Student: The binder covers a mostly helical surface of a stress-response A/B barrel domain-containing protein from Microbacteriaceae.

The target sequence is: MIKHIVIWRLAAEDASARAASTTAIKEALEPLATVIPGIRSLTVHGNAAFPDANWDVVLLSEFDSVEALEGYQVHPEHVRAAAIVREHVTQRASVDVEA

The starting 83-residue minibinder is: MSEEELKAELRRLLQKAKESGKKEDKAEVVRFMSERAEDLKGVADEMAEDMGFFYLTLNLKDPEEKALAKEFARLMRIILPDQ

Here is the predicted structure of the unmutated complex.
Amino acid sequence: MIKHIVIWRLAAEDASARAASTTAIKEALEPLATVIPGIRSLTVHGNAAFPDANWDVVLLSEFDSVEALEGYQVHPEHVRAAAIVREHVTQRASVDVEA
Amino acid sequence: MSEEELKAELRRLLQKAKESGKKEDKAEVVRFMSERAEDLKGVADEMAEDMGFFYLTLNLKDPEEKALAKEFARLMRIILPDQ
């Protein structure tokens, strides 16, 4: 099992636009759990504290295997979702952890 | 090879593999990606969805196509690194 963790910094500066961006990312990515095989869980959350220090949005996901994660990342539905996410973010970082 | 030529050749190879379903045509897609990975960076973004559909055509129960799928995914991380 692989935990796939991604964090982003949002492009928007004002609170209303930042909340809308977080919702857009959540709506683009969370439905993928029902259409792409090998996803055990996938949720998106906004940062709740220390906005000057912390990144803005997190994806928390778990996959059956590295192979399932590879398939997810190249899946056409994910490619479409990632393009939406890129419209809202300026930076991305990730880590993949064996569990 | 120019950006337009790279895109045209990749599109041609993807279509050829899709139409034939033959392992050798699928291998040709992956070989082209391997040979041109650095050149395809920033150029292949518009074809990323079609490349994703190519991945879905690979039969992971067949050892040769499974190897192609693993190499394809590796090359996609090079060509389209923030997916």

Tutor: Every structure and binding outcome we discuss is computed, not measured. Each candidate makes swaps in the binder and is compared with the current lead, initially the starting design.

Student: What does E49V do? The binder's Glu49 rests on target Pro76 and forms a salt bridge with target Arg80.

Tutor: Predicted binding is about the same, so the current lead stays. Valine meets target Val79, perhaps offsetting the lost salt bridge.

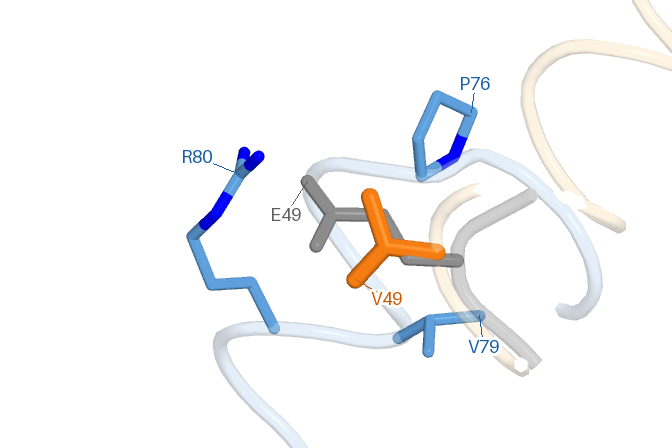
E49V near target Pro76, Val79 and Arg80, with the old side chain gray, the new orange and target residues blue. Here and below, any dashes link polar atoms that lie close in one sampled model; the text follows the consensus of the predictions, so the two can differ.

Student: And F53Q+L56Y? Phe53 and Leu56 both touch target Pro76, and Leu56 also reaches target His75.

Tutor: Predicted binding is much weaker, with no reliable placement. Both swaps add polarity, which may disturb the packing around the proline.

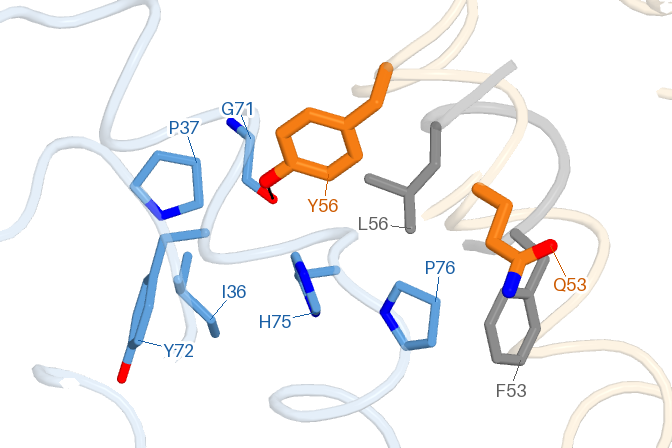
F53Q+L56Y near target Gly71, His75 and Pro76.

Student: What about A48M+G52L? Ala48 grazes target Val79, while Gly52 skims target Val74 and Pro76.

Tutor: This candidate comes out far behind in the prediction. Its position is uncertain; the larger side chains may hold the helices apart.

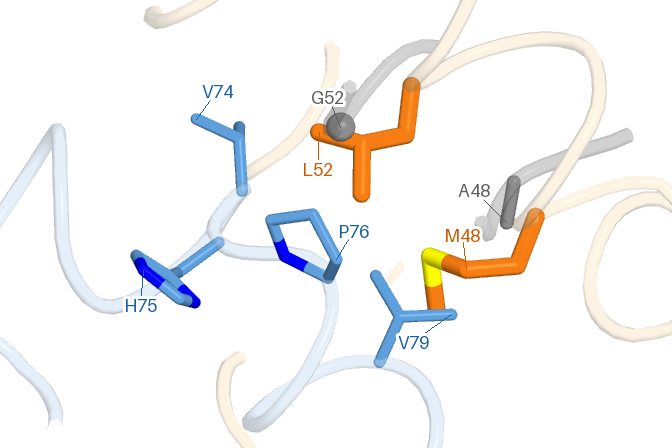
A48M+G52L near target Val74, Pro76 and Val79.

Student: Tyr55 lies against target Gly71 and Val74, and Ala73 against target Glu70. How does Y55L+A73Y fare?

Tutor: The predicted effect is strongly negative, with no dependable complex. Losing the ring at 55 or crowding 73 could be responsible.

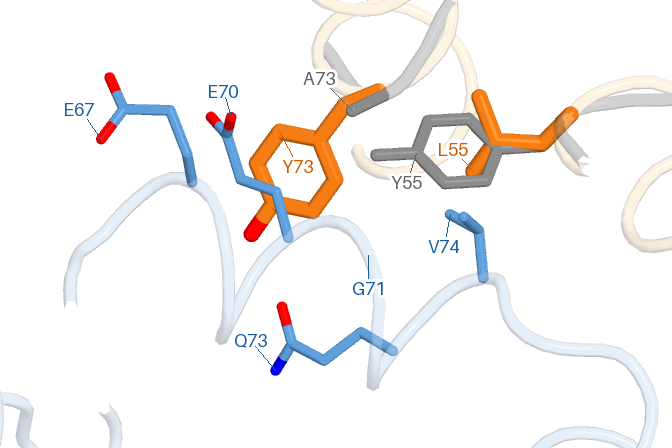
Y55L+A73Y, laid onto the earlier pose, near target Glu70, Gly71 and Val74.

Student: And G52A+D82N? Gly52 lightly touches target Val74 and Pro76, and Asp82 brushes target Arg86.

Tutor: It comes out level in the prediction and is not kept. Ala52 meets target Pro76 and Val79, and Asn82 meets target Arg92, but binder Ala73 loses target Glu70. The changes may cancel.

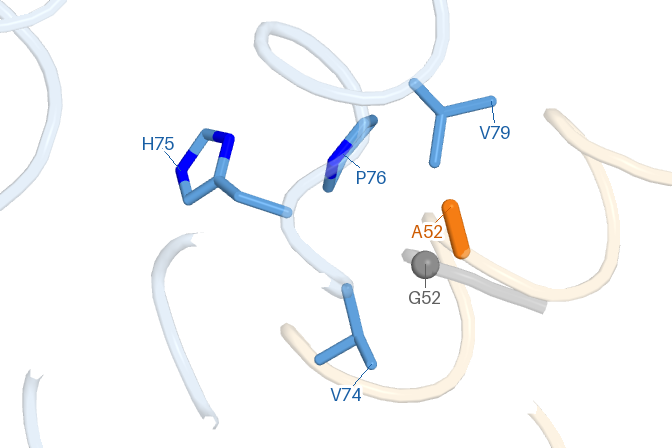
G52A near target Val74, Pro76 and Val79.

Student: What of Y55T+F72R? Both original rings touch target Val74, with Tyr55 also covering target Gly71.

Tutor: This is expected to be a much weaker binder. No trustworthy arrangement emerges, plausibly because polar replacements cover the hydrophobic valine poorly.

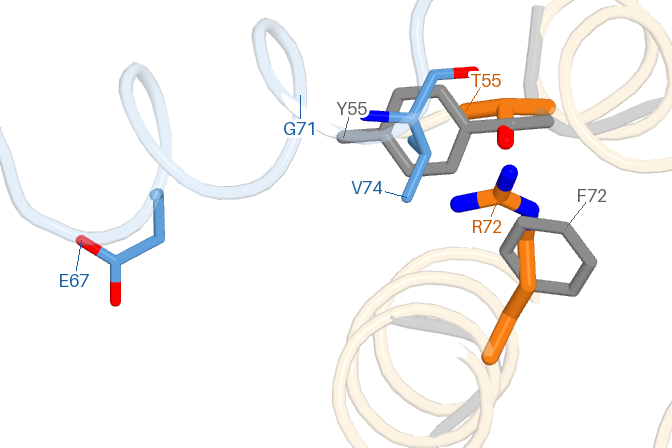
Y55T+F72R, laid onto the earlier pose, near target Gly71 and Val74.

Student: G52L+Y55I changes the glycine skimming target Val74 and Pro76, and the tyrosine on target Gly71 and Val74. What happens?

Tutor: It is predicted to weaken binding greatly, leaving the docking unclear. Crowding at 52, ring loss at 55, or both may explain it.

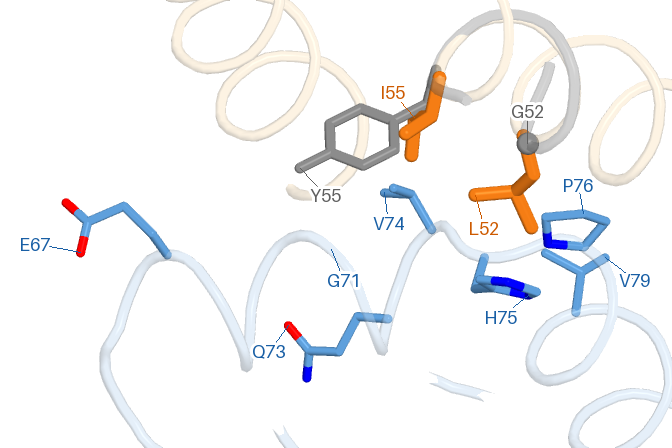
G52L+Y55I, laid onto the earlier pose, near target Gly71, Val74 and Pro76.

Student: And L56A+Q83Y? Leu56 covers target His75 and Pro76, while Gln83 makes a backbone hydrogen bond with target Arg92.

Tutor: Predicted binding is far weaker, and the contacts are unresolved. Alanine may leave a gap, and tyrosine may fit poorly at the tail.

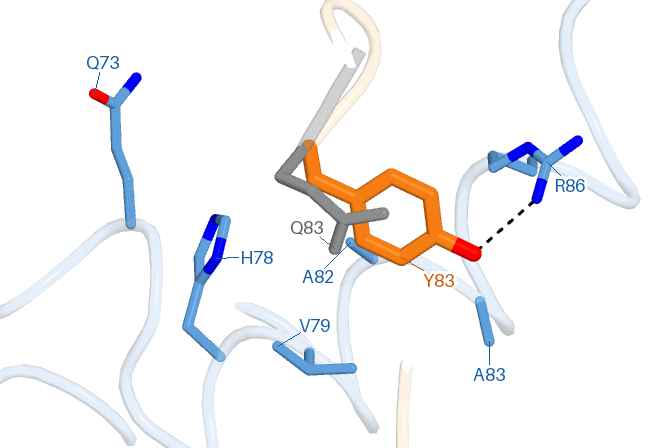
Q83Y near target His78, Val79 and Arg86.

Student: What does Y55R do alone, replacing the ring over target Gly71 and Val74?

Tutor: The predicted effect is sharply negative, without a settled position. Glycine's lack of a side chain probably leaves a shallow patch that suits a flat ring better than a flexible, charged chain.

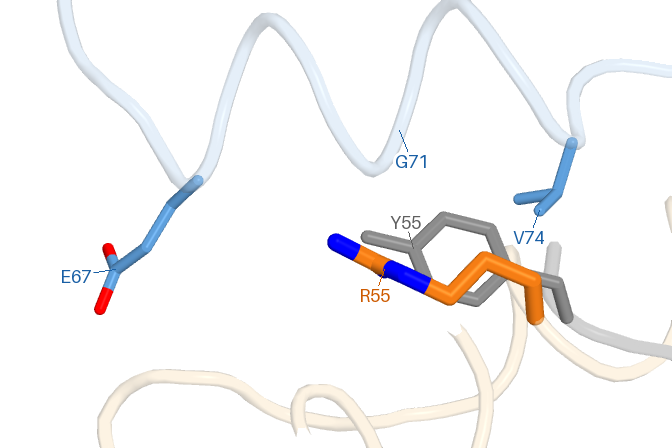
Y55R near target Glu67, Gly71 and Val74.

Student: And L56F, at the leucine on target His75 and Pro76?

Tutor: It comes out behind in the prediction. Phe56 touches target Gly71 and His75 but leaves Pro76. That loss seems to outweigh two gains: binder Tyr55 hydrogen-bonds to the backbone of target Glu67, and binder Asp82 meets target Arg86.

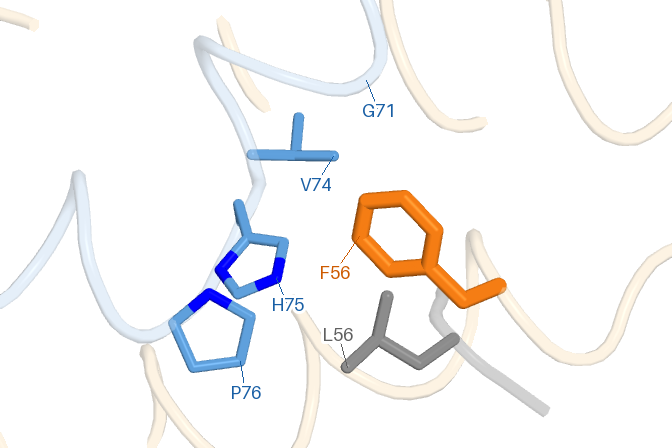
L56F near target Gly71, His75 and Pro76.

Student: How about R77K+Q83D? Arg77 grazes target Gln73, and Gln83 has its backbone bond with target Arg92.

Tutor: Predicted binding is weaker. With the placement uncertain, the contacts offer no explanation.

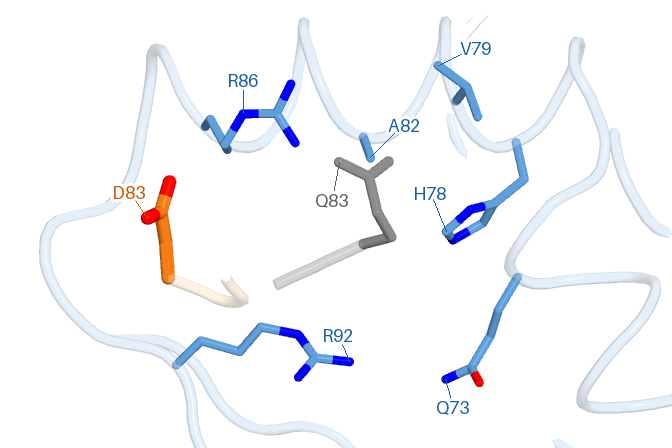
Q83D, laid onto the earlier pose, near target His78, Arg86 and Arg92.

Student: Phe72 and Met76 both press against target Val74. What does F72M+M76I do?

Tutor: It is predicted to weaken binding, and no clear complex forms. Both replacements are hydrophobic, so shape probably matters too.

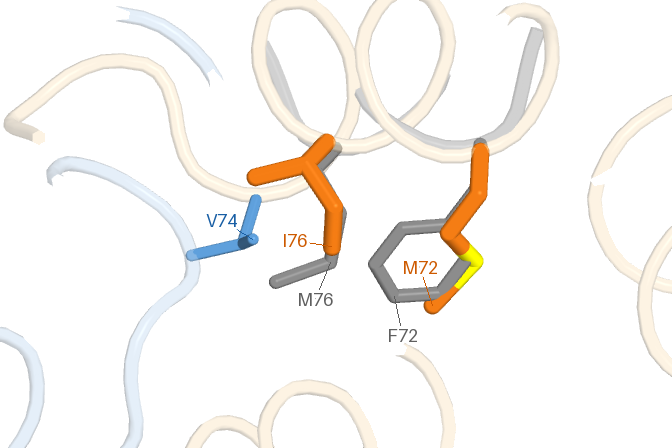
F72M+M76I near target Val74.

Student: And A73V, at the alanine against target Glu70?

Tutor: Predicted binding is stronger, making this the current lead. Val73 keeps that contact and adds target Val74; its two extra methyl groups likely fill space there.

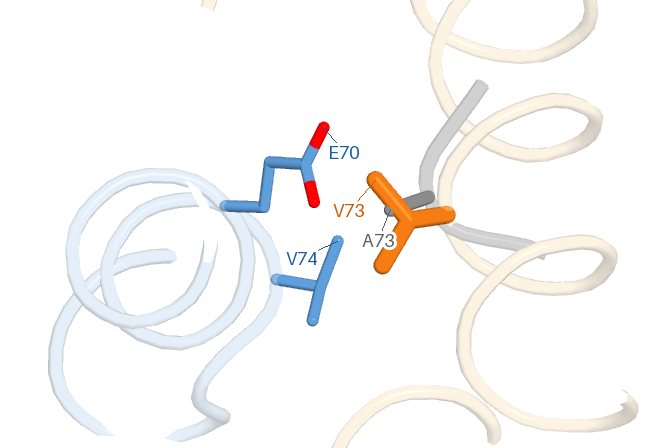
A73V near target Glu70 and Val74.

Student: What about A48G+F53E? Ala48 brushes target Val79, and Phe53 rests on target Pro76.

Tutor: It comes out ahead in the prediction, so both swaps join A73V. Gly48 and Glu53 keep those contacts, while binder Glu49 now also lies against target Arg80. The helix may seat better, though neither swap can be credited alone.

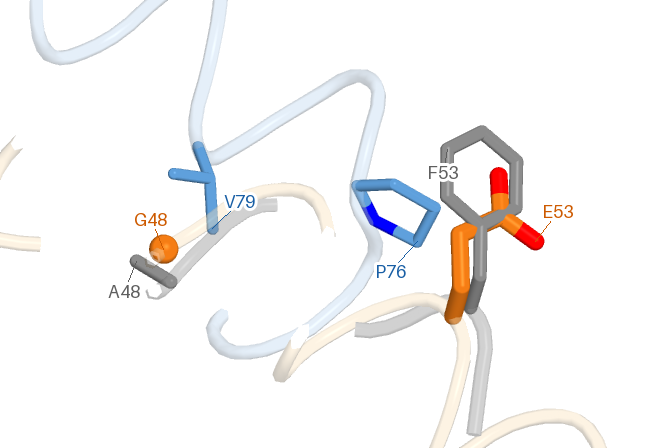
A48G+F53E near target Pro76 and Val79.

Student: And G48I+E53P, with Gly48 skimming target Val79 and Glu53 on target Pro76?

Tutor: This is expected to be a far weaker binder, with no reliable docking. Proline may kink the helix, and isoleucine may crowd the interface.

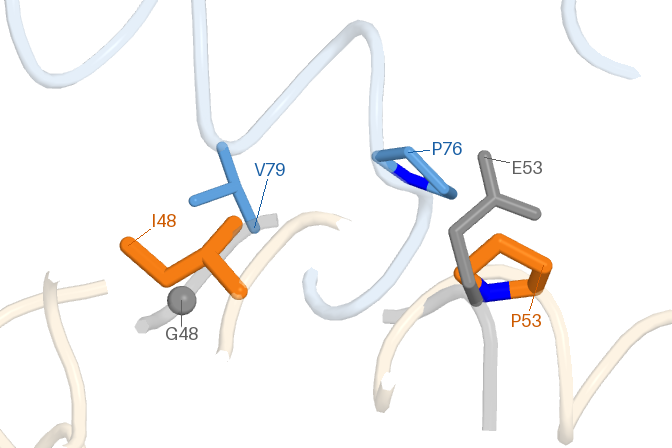
G48I+E53P near target Pro76 and Val79.

Student: How does E49F+L56R fare? Glu49 forms its salt bridge with target Arg80, and Leu56 covers target His75 and Pro76.

Tutor: The predicted effect is heavily negative, and the arrangement is uncertain. Removing a charge pair while putting a charge on nonpolar surface is a plausible cause.

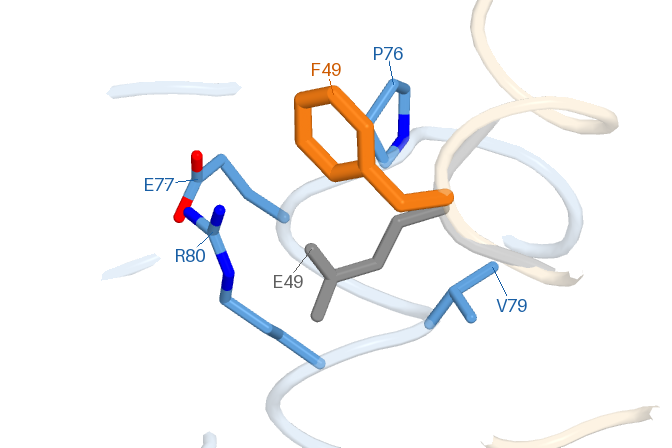
E49F near target Pro76, Val79 and Arg80.

Student: What about R36N+L80M? Neither Arg36 nor Leu80 touches the target consistently.

Tutor: It is predicted to strengthen binding and becomes the current lead. Met80 reaches target Val79, while Asn36 still lacks steady contact. Binder Asp45 gains a salt bridge with target Arg86, and binder Gln83 a backbone hydrogen bond with target His78. Flexible methionine may help seat the tail, but its effect is not isolated.

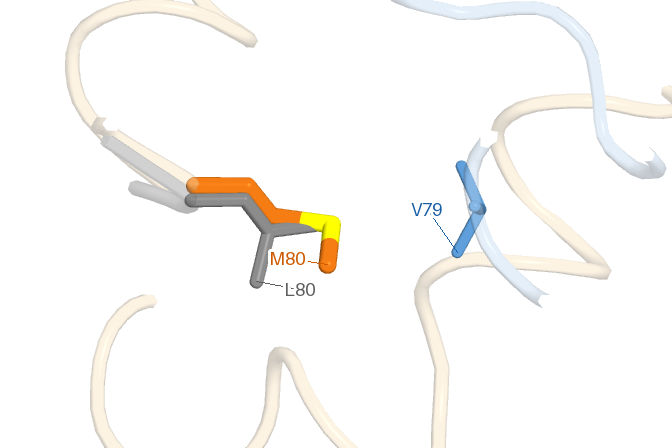
L80M near target Val79.

Student: And G48V+Q83D? Gly48 grazes target Val79, and Gln83 now hydrogen-bonds with target His78 and Arg86.

Tutor: Predicted binding is much weaker, with no dependable placement. Valine may be too bulky, or the shorter, charged aspartate may disrupt the tail's bonds.

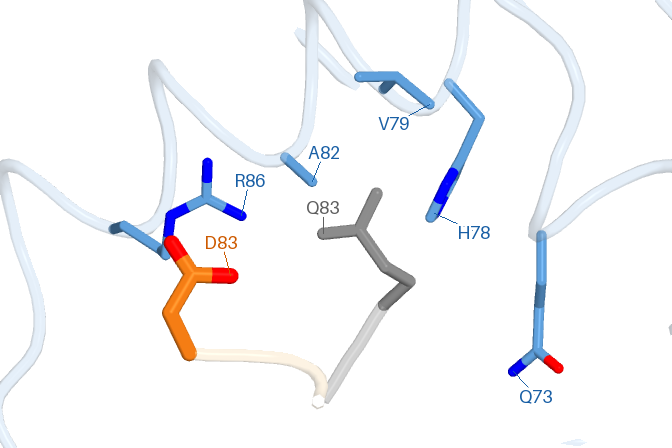
Q83D, laid onto the earlier pose, near target His78 and Arg86.

Student: Which design is best overall?

Tutor: The one carrying R36N+A48G+F53E+A73V+L80M. It comes out far ahead of the start in the prediction, with a confidently modelled interface.

Its sequence is: MSEEELKAELRRLLQKAKESGKKEDKAEVVRFMSENAEDLKGVADEMGEDMGEFYLTLNLKDPEEKALAKEFVRLMRIIMPDQ

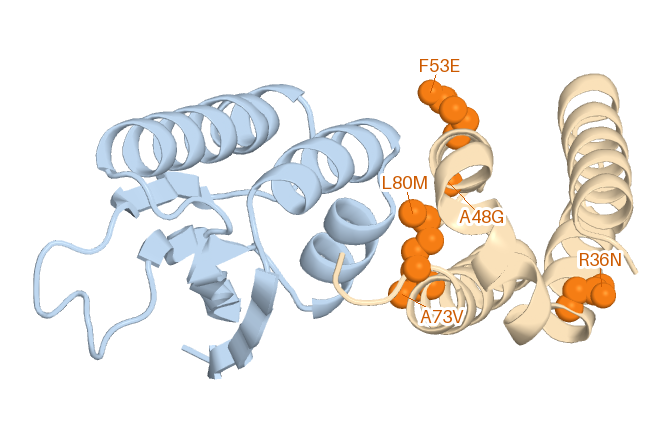
The final complex, with the target pale blue, the binder pale orange and side chains differing from the start as orange spheres.

Student: What does this target want from a binder?

Tutor: The predictions favor hydrophobic cover around target Val74, supplied by binder Tyr55, Phe72, Val73 and Met76. Single swaps favor tyrosine over arginine at 55, valine over alanine at 73, and leucine over phenylalanine at 56, against target His75 and Pro76. Binder Glu53 also touches that proline, so no ring seems necessary there, and binder Met80 covers target Val79.

Around this core, the favored design pairs charges: binder Asp45, Glu49, Lys70 and Asp82 with target Arg86, Arg80, Glu70 and Arg92, respectively, although valine is tolerated at 49 in the starting design. Binder Arg77 hydrogen-bonds to target Gln73, and binder Gln83 to target His78 and Arg86.

On the less certain evidence of paired swaps, the predictions favor keeping binder positions 48 and 52 small, retaining Gln83, and avoiding proline at 53 or charges at 56 and 72.